A mostly helical site that mixes nonpolar side chains with lysines and acidic residues poses two chemical problems: a binder must cover the nonpolar surface, and it must leave the charged groups with water or a polar partner. Here the site belongs to a GYD domain-containing protein from Pseudomonadota, and the binder is a nanobody. All structures are computed, and each binding outcome is a prediction from the modeled interface, not a measurement.

Target sequence: MSYVTVSNWNLESWDDSMLGIAQDKFVPMIQALGATTVSMVRTGDLSMMVVTHYPDGETAKIAAEKISEIRSEAAAEFSMSLVSVQAGEVLASG

Starting nanobody: EVQLVESGGGLVQTGDSLRLSCAASGSISSAFIVAWFRQAPGKQRELVARVFKSGSTDYADFAKVRFTISRDTAKQTVYLQMSSLRPEDTAVYYCAVFRGLDVYWGQGTQVTVSS

Folding the sequences together gives this model.
């Protein structure tokens, strides 16, 4: 069963260089840890969501420690705050 | 800082084999993952294969039968042996070294597989 994590973030400001750094550093690192898809979604003027798909919950569990480190680095680098994390097994999909 | 240079790409026929090499300017032994990615025109970059610091390897589904990743830490080099190549394997292949919270990329090597 596929597994998904969703993290929500508040930002102090948008920085267009953030997307380049995400594409070249954070997204590939999350992919290297086993994610099949990583989406960064703008959810408001100063908010975003990161949606990460894994092939299963075990892959997500193994990745979790490094993902936590990635989140701390991103928070420091871009002056953003983690609001929440939700995760779960995918029960249905198309 | 680690600089990476890929080589070994080229134009080949369906069914051919190629060996890609990635030479690193610094140590890759401390990397938690060394990997090959590929990007076809108009597509997202996708993981092909990875090798962990432990030496364990893992592959994308499309690669697990046909491709082999290996590394030579004495030479600071990572290899991707590709066999039974298909037109859908046409892409730029990149090596990447993941060390701490940093990633280092090569410039890529083009692989083109004709039918």
């Amino acid at each position: 069963m596929s597994y998904v994590t969703v993290s929500n973030w508040n930002l102090e400001s948008w920085d267009d260089s953030m997307l380049g750094i995400a594409q070249d550093k954070f997204v590939p690192m999350i992919q290297a840890l086993g994610a099949t898809t990583v989406s960064m979604v703008r959810t408001g003027d100063l908010s975003m969501m990161v949606v990460t798909h894994y092939p299963d919950g075990e892959t997500a569990k193994i990745a979790a420690e490094k993902i936590s480190e990635i989140r701390s680095e991103a928070a420091a680098e871009f002056s953003m705050s983690l609001v929440s994390v939700q995760a779960g097994e995918v029960l249905a999909s198309g | 800082e680690v600089q990476l240079v890929e080589s070994g790409g080229g134009l080949v026929q369906t069914g051919d084999s190629l060996r890609l090499s990635c030479a690193a300017s610094g140590s890759i032994s401390s990397a938690f993952i060394v990997a090959w990615f590929r990007q076809a025109p108009g597509k997202q970059r996708e993981l092909v294969a990875r090798v962990f610091k432990s030496g364990s390897t893992d592959y994308a589904d499309f690669a697990k039968v046909r491709f082999t990743i290996s590394r030579d830490t004495a030479k600071q080099t990572v290899y991707l042996q590709m066999s039974s190549l298909r037109p859908e394997d046409t892409a730029v292949y990149y090596c990447a070294v993941f060390r701490g919270l940093d990633v280092y990329w090569g410039q890529g090597t083009q692989v083109t597989v004709s039918s």

Numbering runs sequentially along each chain and follows no antibody scheme. The starting nanobody meets the target through CDR1 (Phe32, Ile33), CDR2 (Arg50), CDR3 (Phe98, Leu101, Val103) and the framework (Phe37, Arg45, Trp105). Each variant is made from, and compared with, the best design so far, called the template.

R50F replaces a CDR2 arginine that rests against target Ala32 and hydrogen-bonds to its backbone. This variant is predicted to bind far worse. The model cannot place it reliably, so its contacts are unknown. Phenylalanine has no side-chain donor for a backbone carbonyl, which may explain the loss, and Arg50 stays.

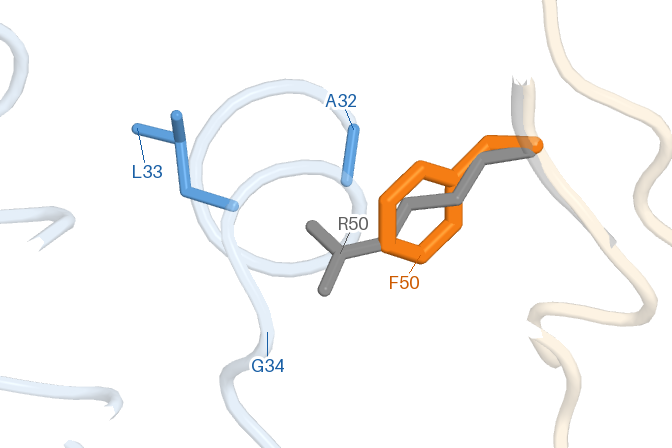
R50F overlaid on the template's pose, with the old side chain gray, the new one orange, and target Ala32, Leu33 and Gly34 blue. Dashes in these pictures mark polar contacts in a single prediction; only those that persist from model to model count as bonds in the text.

G100S adds a small polar side chain to a CDR3 glycine that only grazes target Met29 and Lys66. With serine in place, predicted affinity is about the same. Ser100 forms a backbone hydrogen bond with target Lys66, apparently without net benefit, and the template is unchanged.

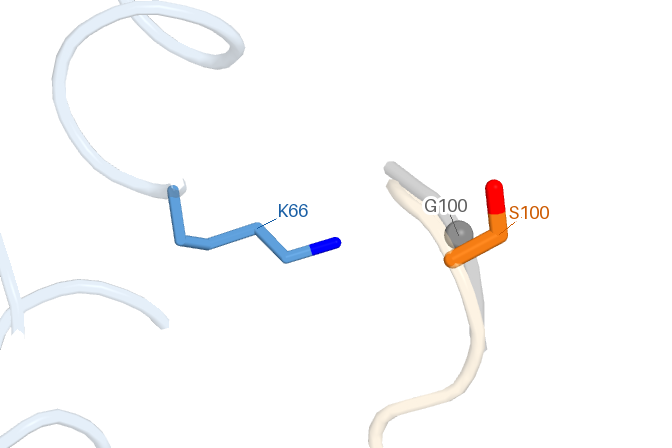
G100S beside target Lys66.

F52E puts an acid in place of a CDR2 phenylalanine that has no persistent contact with the target. For this variant, modeled association is favored over the template. Glu52 makes no steady contact either, so the contacts do not explain the gain. F52E is carried forward.

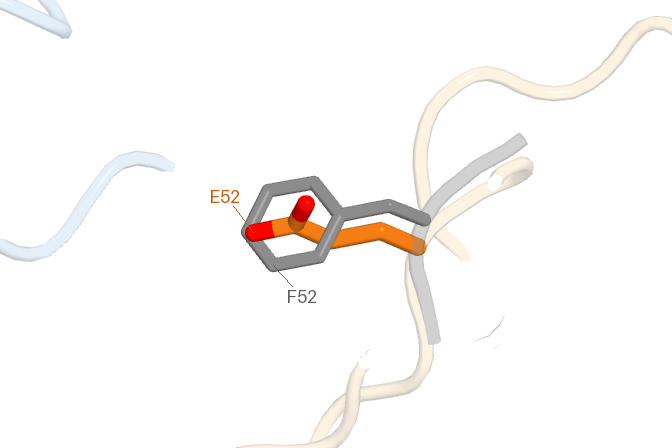
F52E, with no target residue near enough to draw.

On the new template, G100S alters a glycine whose backbone already hydrogen-bonds to target Lys66. The variant is expected to bind about as well as the template. Serine keeps that bond, which needs no side chain, and the mutation is not adopted.

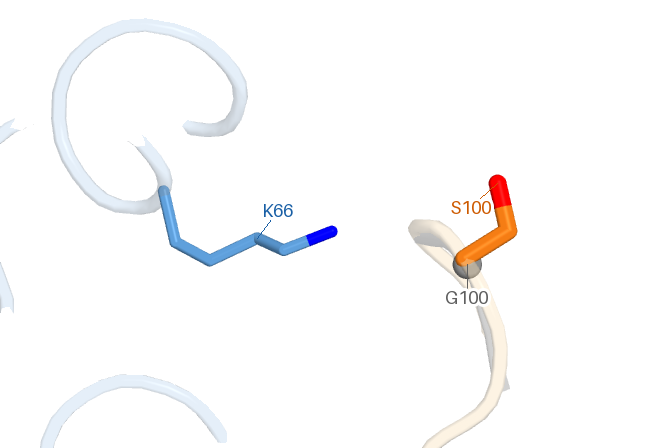
G100S with target Lys66.

V34L lengthens a CDR1 side chain that does not steadily touch the target. Once leucine is in the sequence, computed affinity is essentially unchanged. Leu34 also stays out of the interface, probably explaining the lack of effect, and valine is retained.

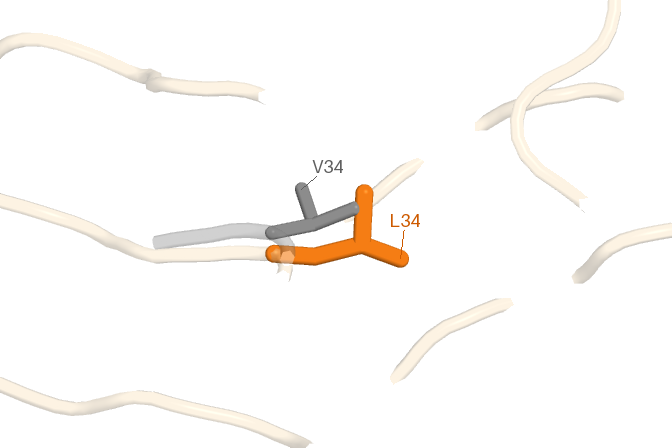
V34L, with no target residue within drawing range.

I33A trims a CDR1 isoleucine that lies against target Ala32. For the binder carrying it, predicted association is stronger than for the template. Ala33 only brushes that alanine, and binder Phe37 loses contact with target Gln31. Meanwhile, binder Arg50 gains a hydrogen bond to the target's Gln31 backbone and a contact with its Gly34. The smaller side chain may let neighboring residues settle more comfortably, although no single contact can be credited. I33A joins F52E in the template.

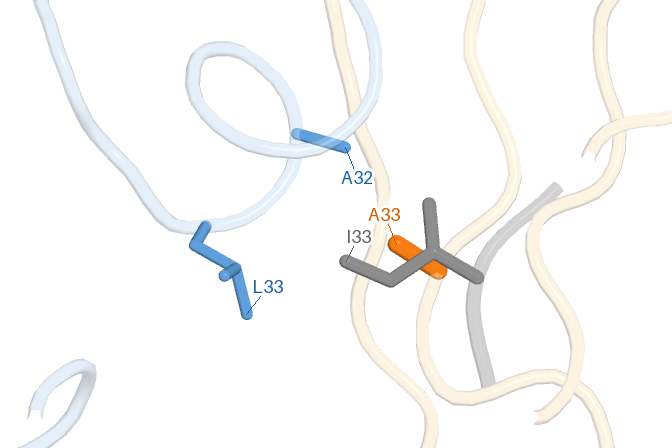
I33A beside target Ala32 and Leu33.

In this double mutant, G100S again replaces a glycine bonded through its backbone to target Lys66. The variant is predicted to bind about the same. The bond persists with serine, suggesting that a small side chain fits here but adds little. Gly100 remains.

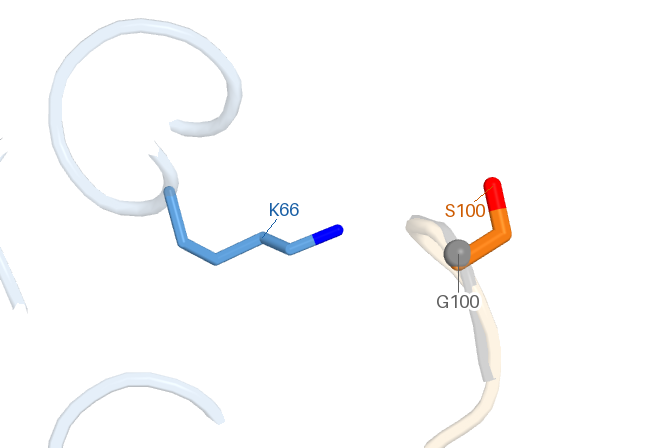
G100S and nearby target Lys66.

V34L now sits next to the binder's Ala33, at a position that still lacks steady target contact. With this mutation, expected affinity stays level. Leucine again finds no lasting partner on the target, and the template keeps Val34.

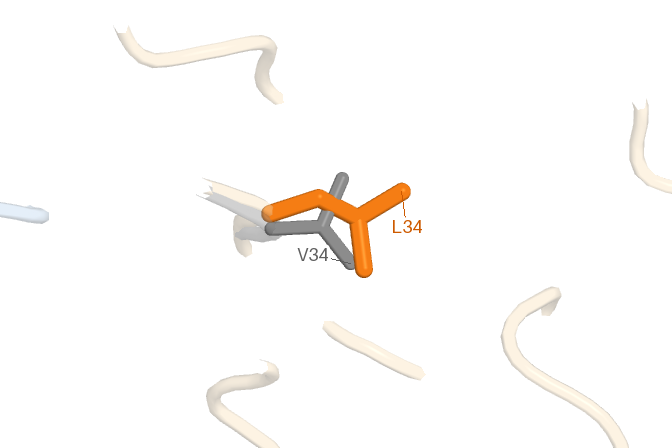
V34L, with no target residue close enough to show.

F98L removes a CDR3 aromatic ring that covers target Pro28, Met29 and Ala32. Modeled association is strongly disfavored relative to the template. Leu98 still reaches the methionine and alanine but loses the proline. Binder Arg50 also lets go of target Gln31 and Gly34, while binder Val103 gains contact with target Met29 and binder Trp105 with target Asp24. A branched side chain probably fits this nonpolar helix face less closely than a flat ring does. Phe98 is kept.

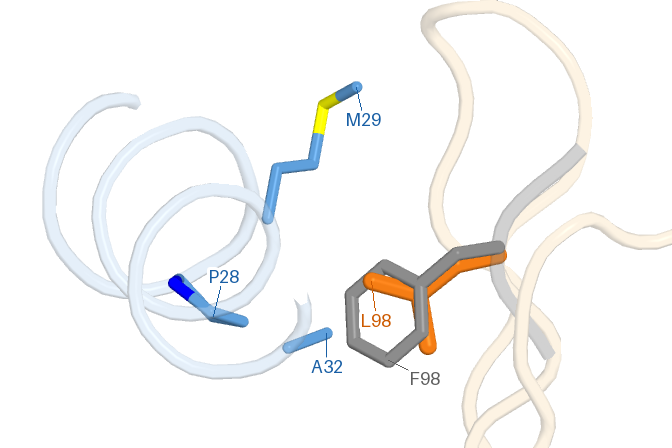
F98L with target Pro28, Met29 and Ala32.

R99K exchanges one positive side chain for another at a CDR3 position without persistent target contact. Once lysine is present, predicted affinity is about the same. Lys99 likewise stays clear of the target. Binder Arg50 loses its contacts with target Gln31 and Gly34, which suggests that these contribute little by themselves. The template stands.

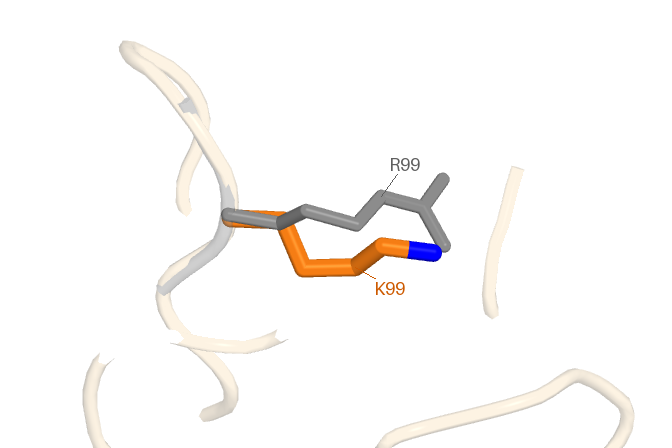
R99K, with no target residue near enough to appear.

F98N substitutes a small amide for the ring lying across target Pro28, Met29 and Ala32. This variant is computed to bind far worse. No dependable bound arrangement emerges. Asparagine is probably too short and too polar for this patch, and the mutation is discarded.

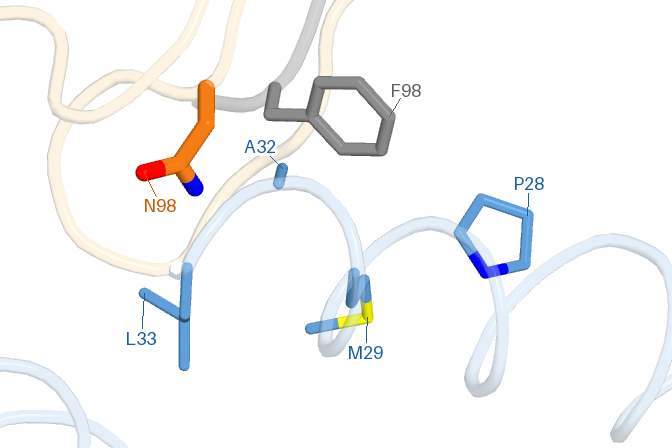
F98N with target Pro28, Met29, Ala32 and Leu33.

V103Y enlarges a CDR3 valine that sits against target Lys25. With tyrosine in the sequence, predicted affinity is much lower. The placement of the variant is too uncertain to assign contacts. One plausible cause is crowding, since a compact valine can lie along the hydrocarbon part of a lysine where a phenol ring may not fit. Val103 stays.

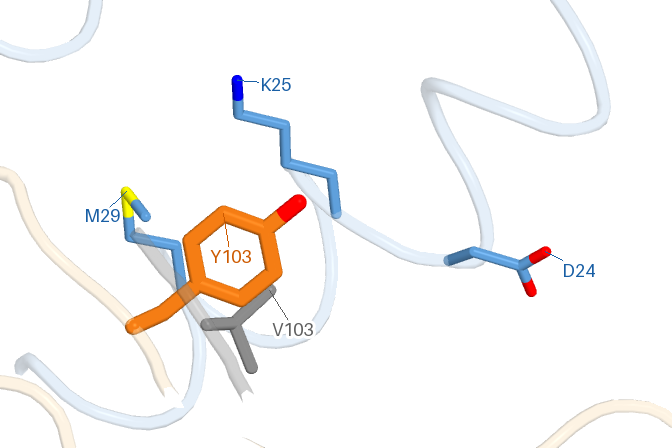
V103Y with target Asp24, Lys25 and Met29.

R50I replaces the arginine that, in this template, hydrogen-bonds to the backbone of target Gln31 and Ala32 and touches target Ala32 and Gly34. Association is predicted to be far weaker than for the template. Ile50 retains only the packing against the alanine, and binder Leu101 loses target Ile70. Like phenylalanine, isoleucine offers no side-chain donor, so nonpolar contact alone seems insufficient here. Arginine is retained.

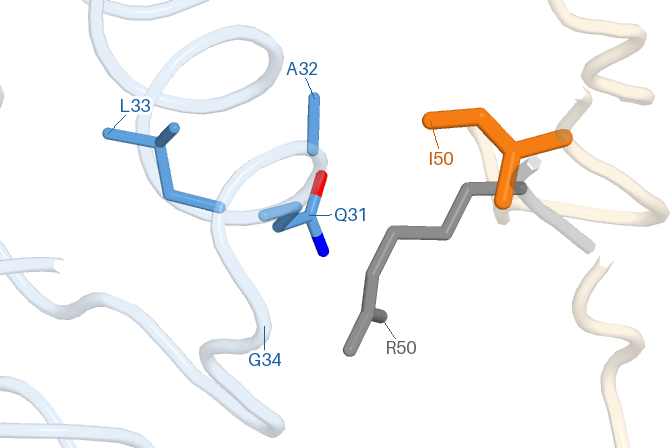
R50I with target Gln31, Ala32, Leu33 and Gly34.

G100W places an indole at the glycine whose backbone bonds to target Lys66. The variant is expected to bind worse. Trp100 loses that bond and only skims target Met29 and Lys66, while binder Arg50 loses target Gln31 and Gly34. Because serine is tolerated, the likely problem is bulk that displaces the loop. The template keeps glycine.

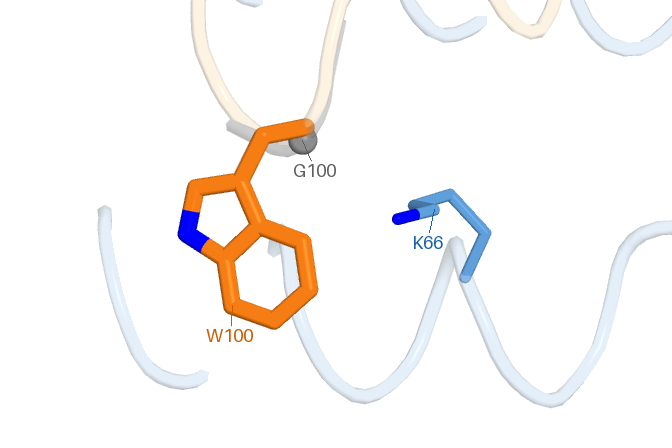
G100W beside target Lys66.

D58G removes a CDR2 carboxylate that has no lasting contact with the target. Once glycine is in place, computed affinity is higher. Gly58 does not engage the target either, and binder Arg50 loses its hydrogen bond to target Gln31. The contacts leave the gain unexplained, though altered charge or backbone flexibility could contribute. D58G enters the template.

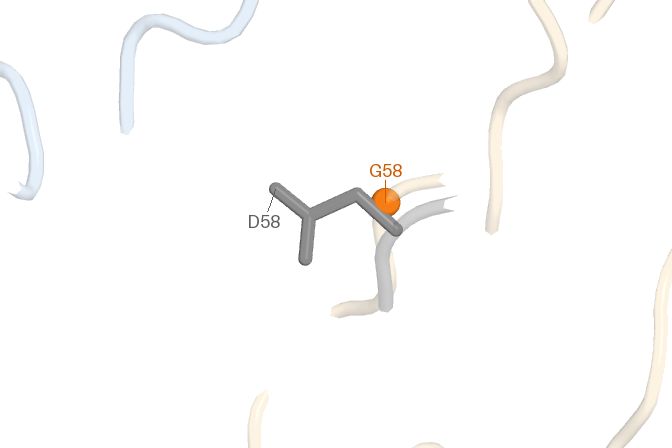
D58G, with no target residue close enough to draw.

F98Y adds a hydroxyl to the ring that rests on target Pro28, Met29 and Ala32. This variant is predicted to bind much worse. Tyr98 preserves those contacts and even adds a hydrogen bond to the backbone of target Pro28, so lost contacts do not explain the result. Burying the hydroxyl may cost more in desolvation or strain than the bond returns. Phe98 remains.

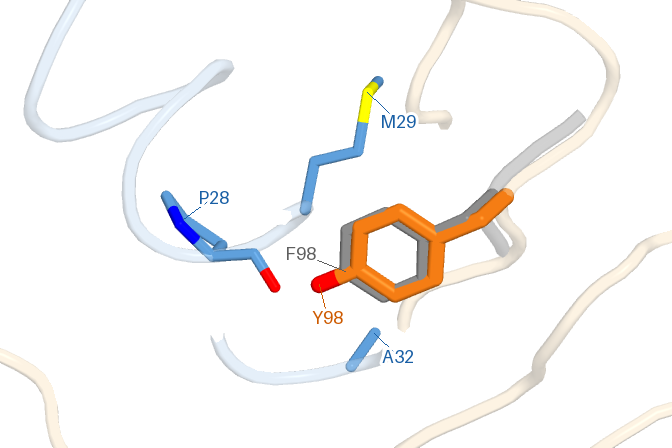
F98Y with target Pro28, Met29 and Ala32.

F98V puts a short, branched side chain in place of the same ring over target Pro28, Met29 and Ala32. With valine there, modeled affinity is far lower. Val98 reaches only the methionine. Binder Asp102 gains a salt bridge with target Lys25, and binder Val103 touches target Met29, but these apparently cannot replace the ring's coverage. The mutation is dropped.

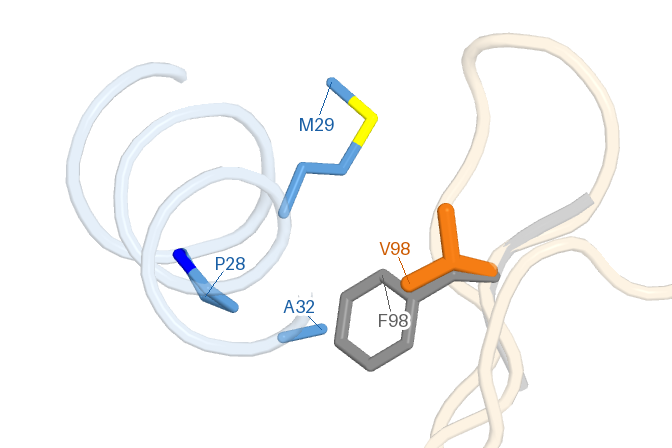
F98V with target Pro28, Met29 and Ala32.

The best design overall is I33A/F52E/D58G, which has a confidently modeled interface and is predicted to bind far better than the starting nanobody.

Final sequence: EVQLVESGGGLVQTGDSLRLSCAASGSISSAFAVAWFRQAPGKQRELVARVEKSGSTGYADFAKVRFTISRDTAKQTVYLQMSSLRPEDTAVYYCAVFRGLDVYWGQGTQVTVSS

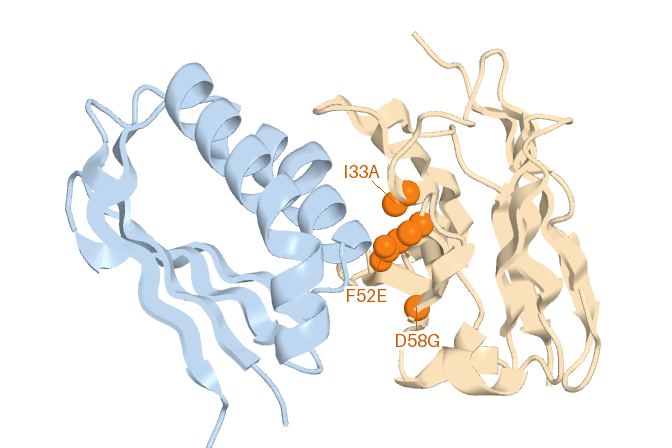
The final complex, with the target pale blue, the binder pale orange, and the changes I33A/F52E/D58G marked by orange spheres.

For this target, the predictions favor phenylalanine at binder position 98, spanning target Pro28, Met29 and Ala32. They also favor arginine at 50, beside target Ala32 and Gly34. Arg50 shows only packing in the final model, so its length and charge may matter as much as its hydrogen bonds. Compact valine suits position 103 against target Lys25, and glycine or serine at 100 allows the backbone bond to target Lys66.

Other contacts complete the final interface, although their side-chain preferences are untested. Binder Phe32 lies against target Met29, Leu33 and Lys66, and binder Leu101 against target Glu69, Ile70 and Glu73, with a backbone bond to target Lys25. In the framework, Phe37 and Trp105 cover target Pro28, Leu47 meets target Gln31, and Arg45 and Trp105 make polar contacts with target Asp24.

The predicted gains come from the margin of the interface or beyond it: alanine at binder position 33, glutamate at 52 and glycine at 58. The models favor combining these with the original central contacts, while avoiding nonpolar replacements at 50, bulky rings at 100 or 103, and smaller or more polar side chains at 98.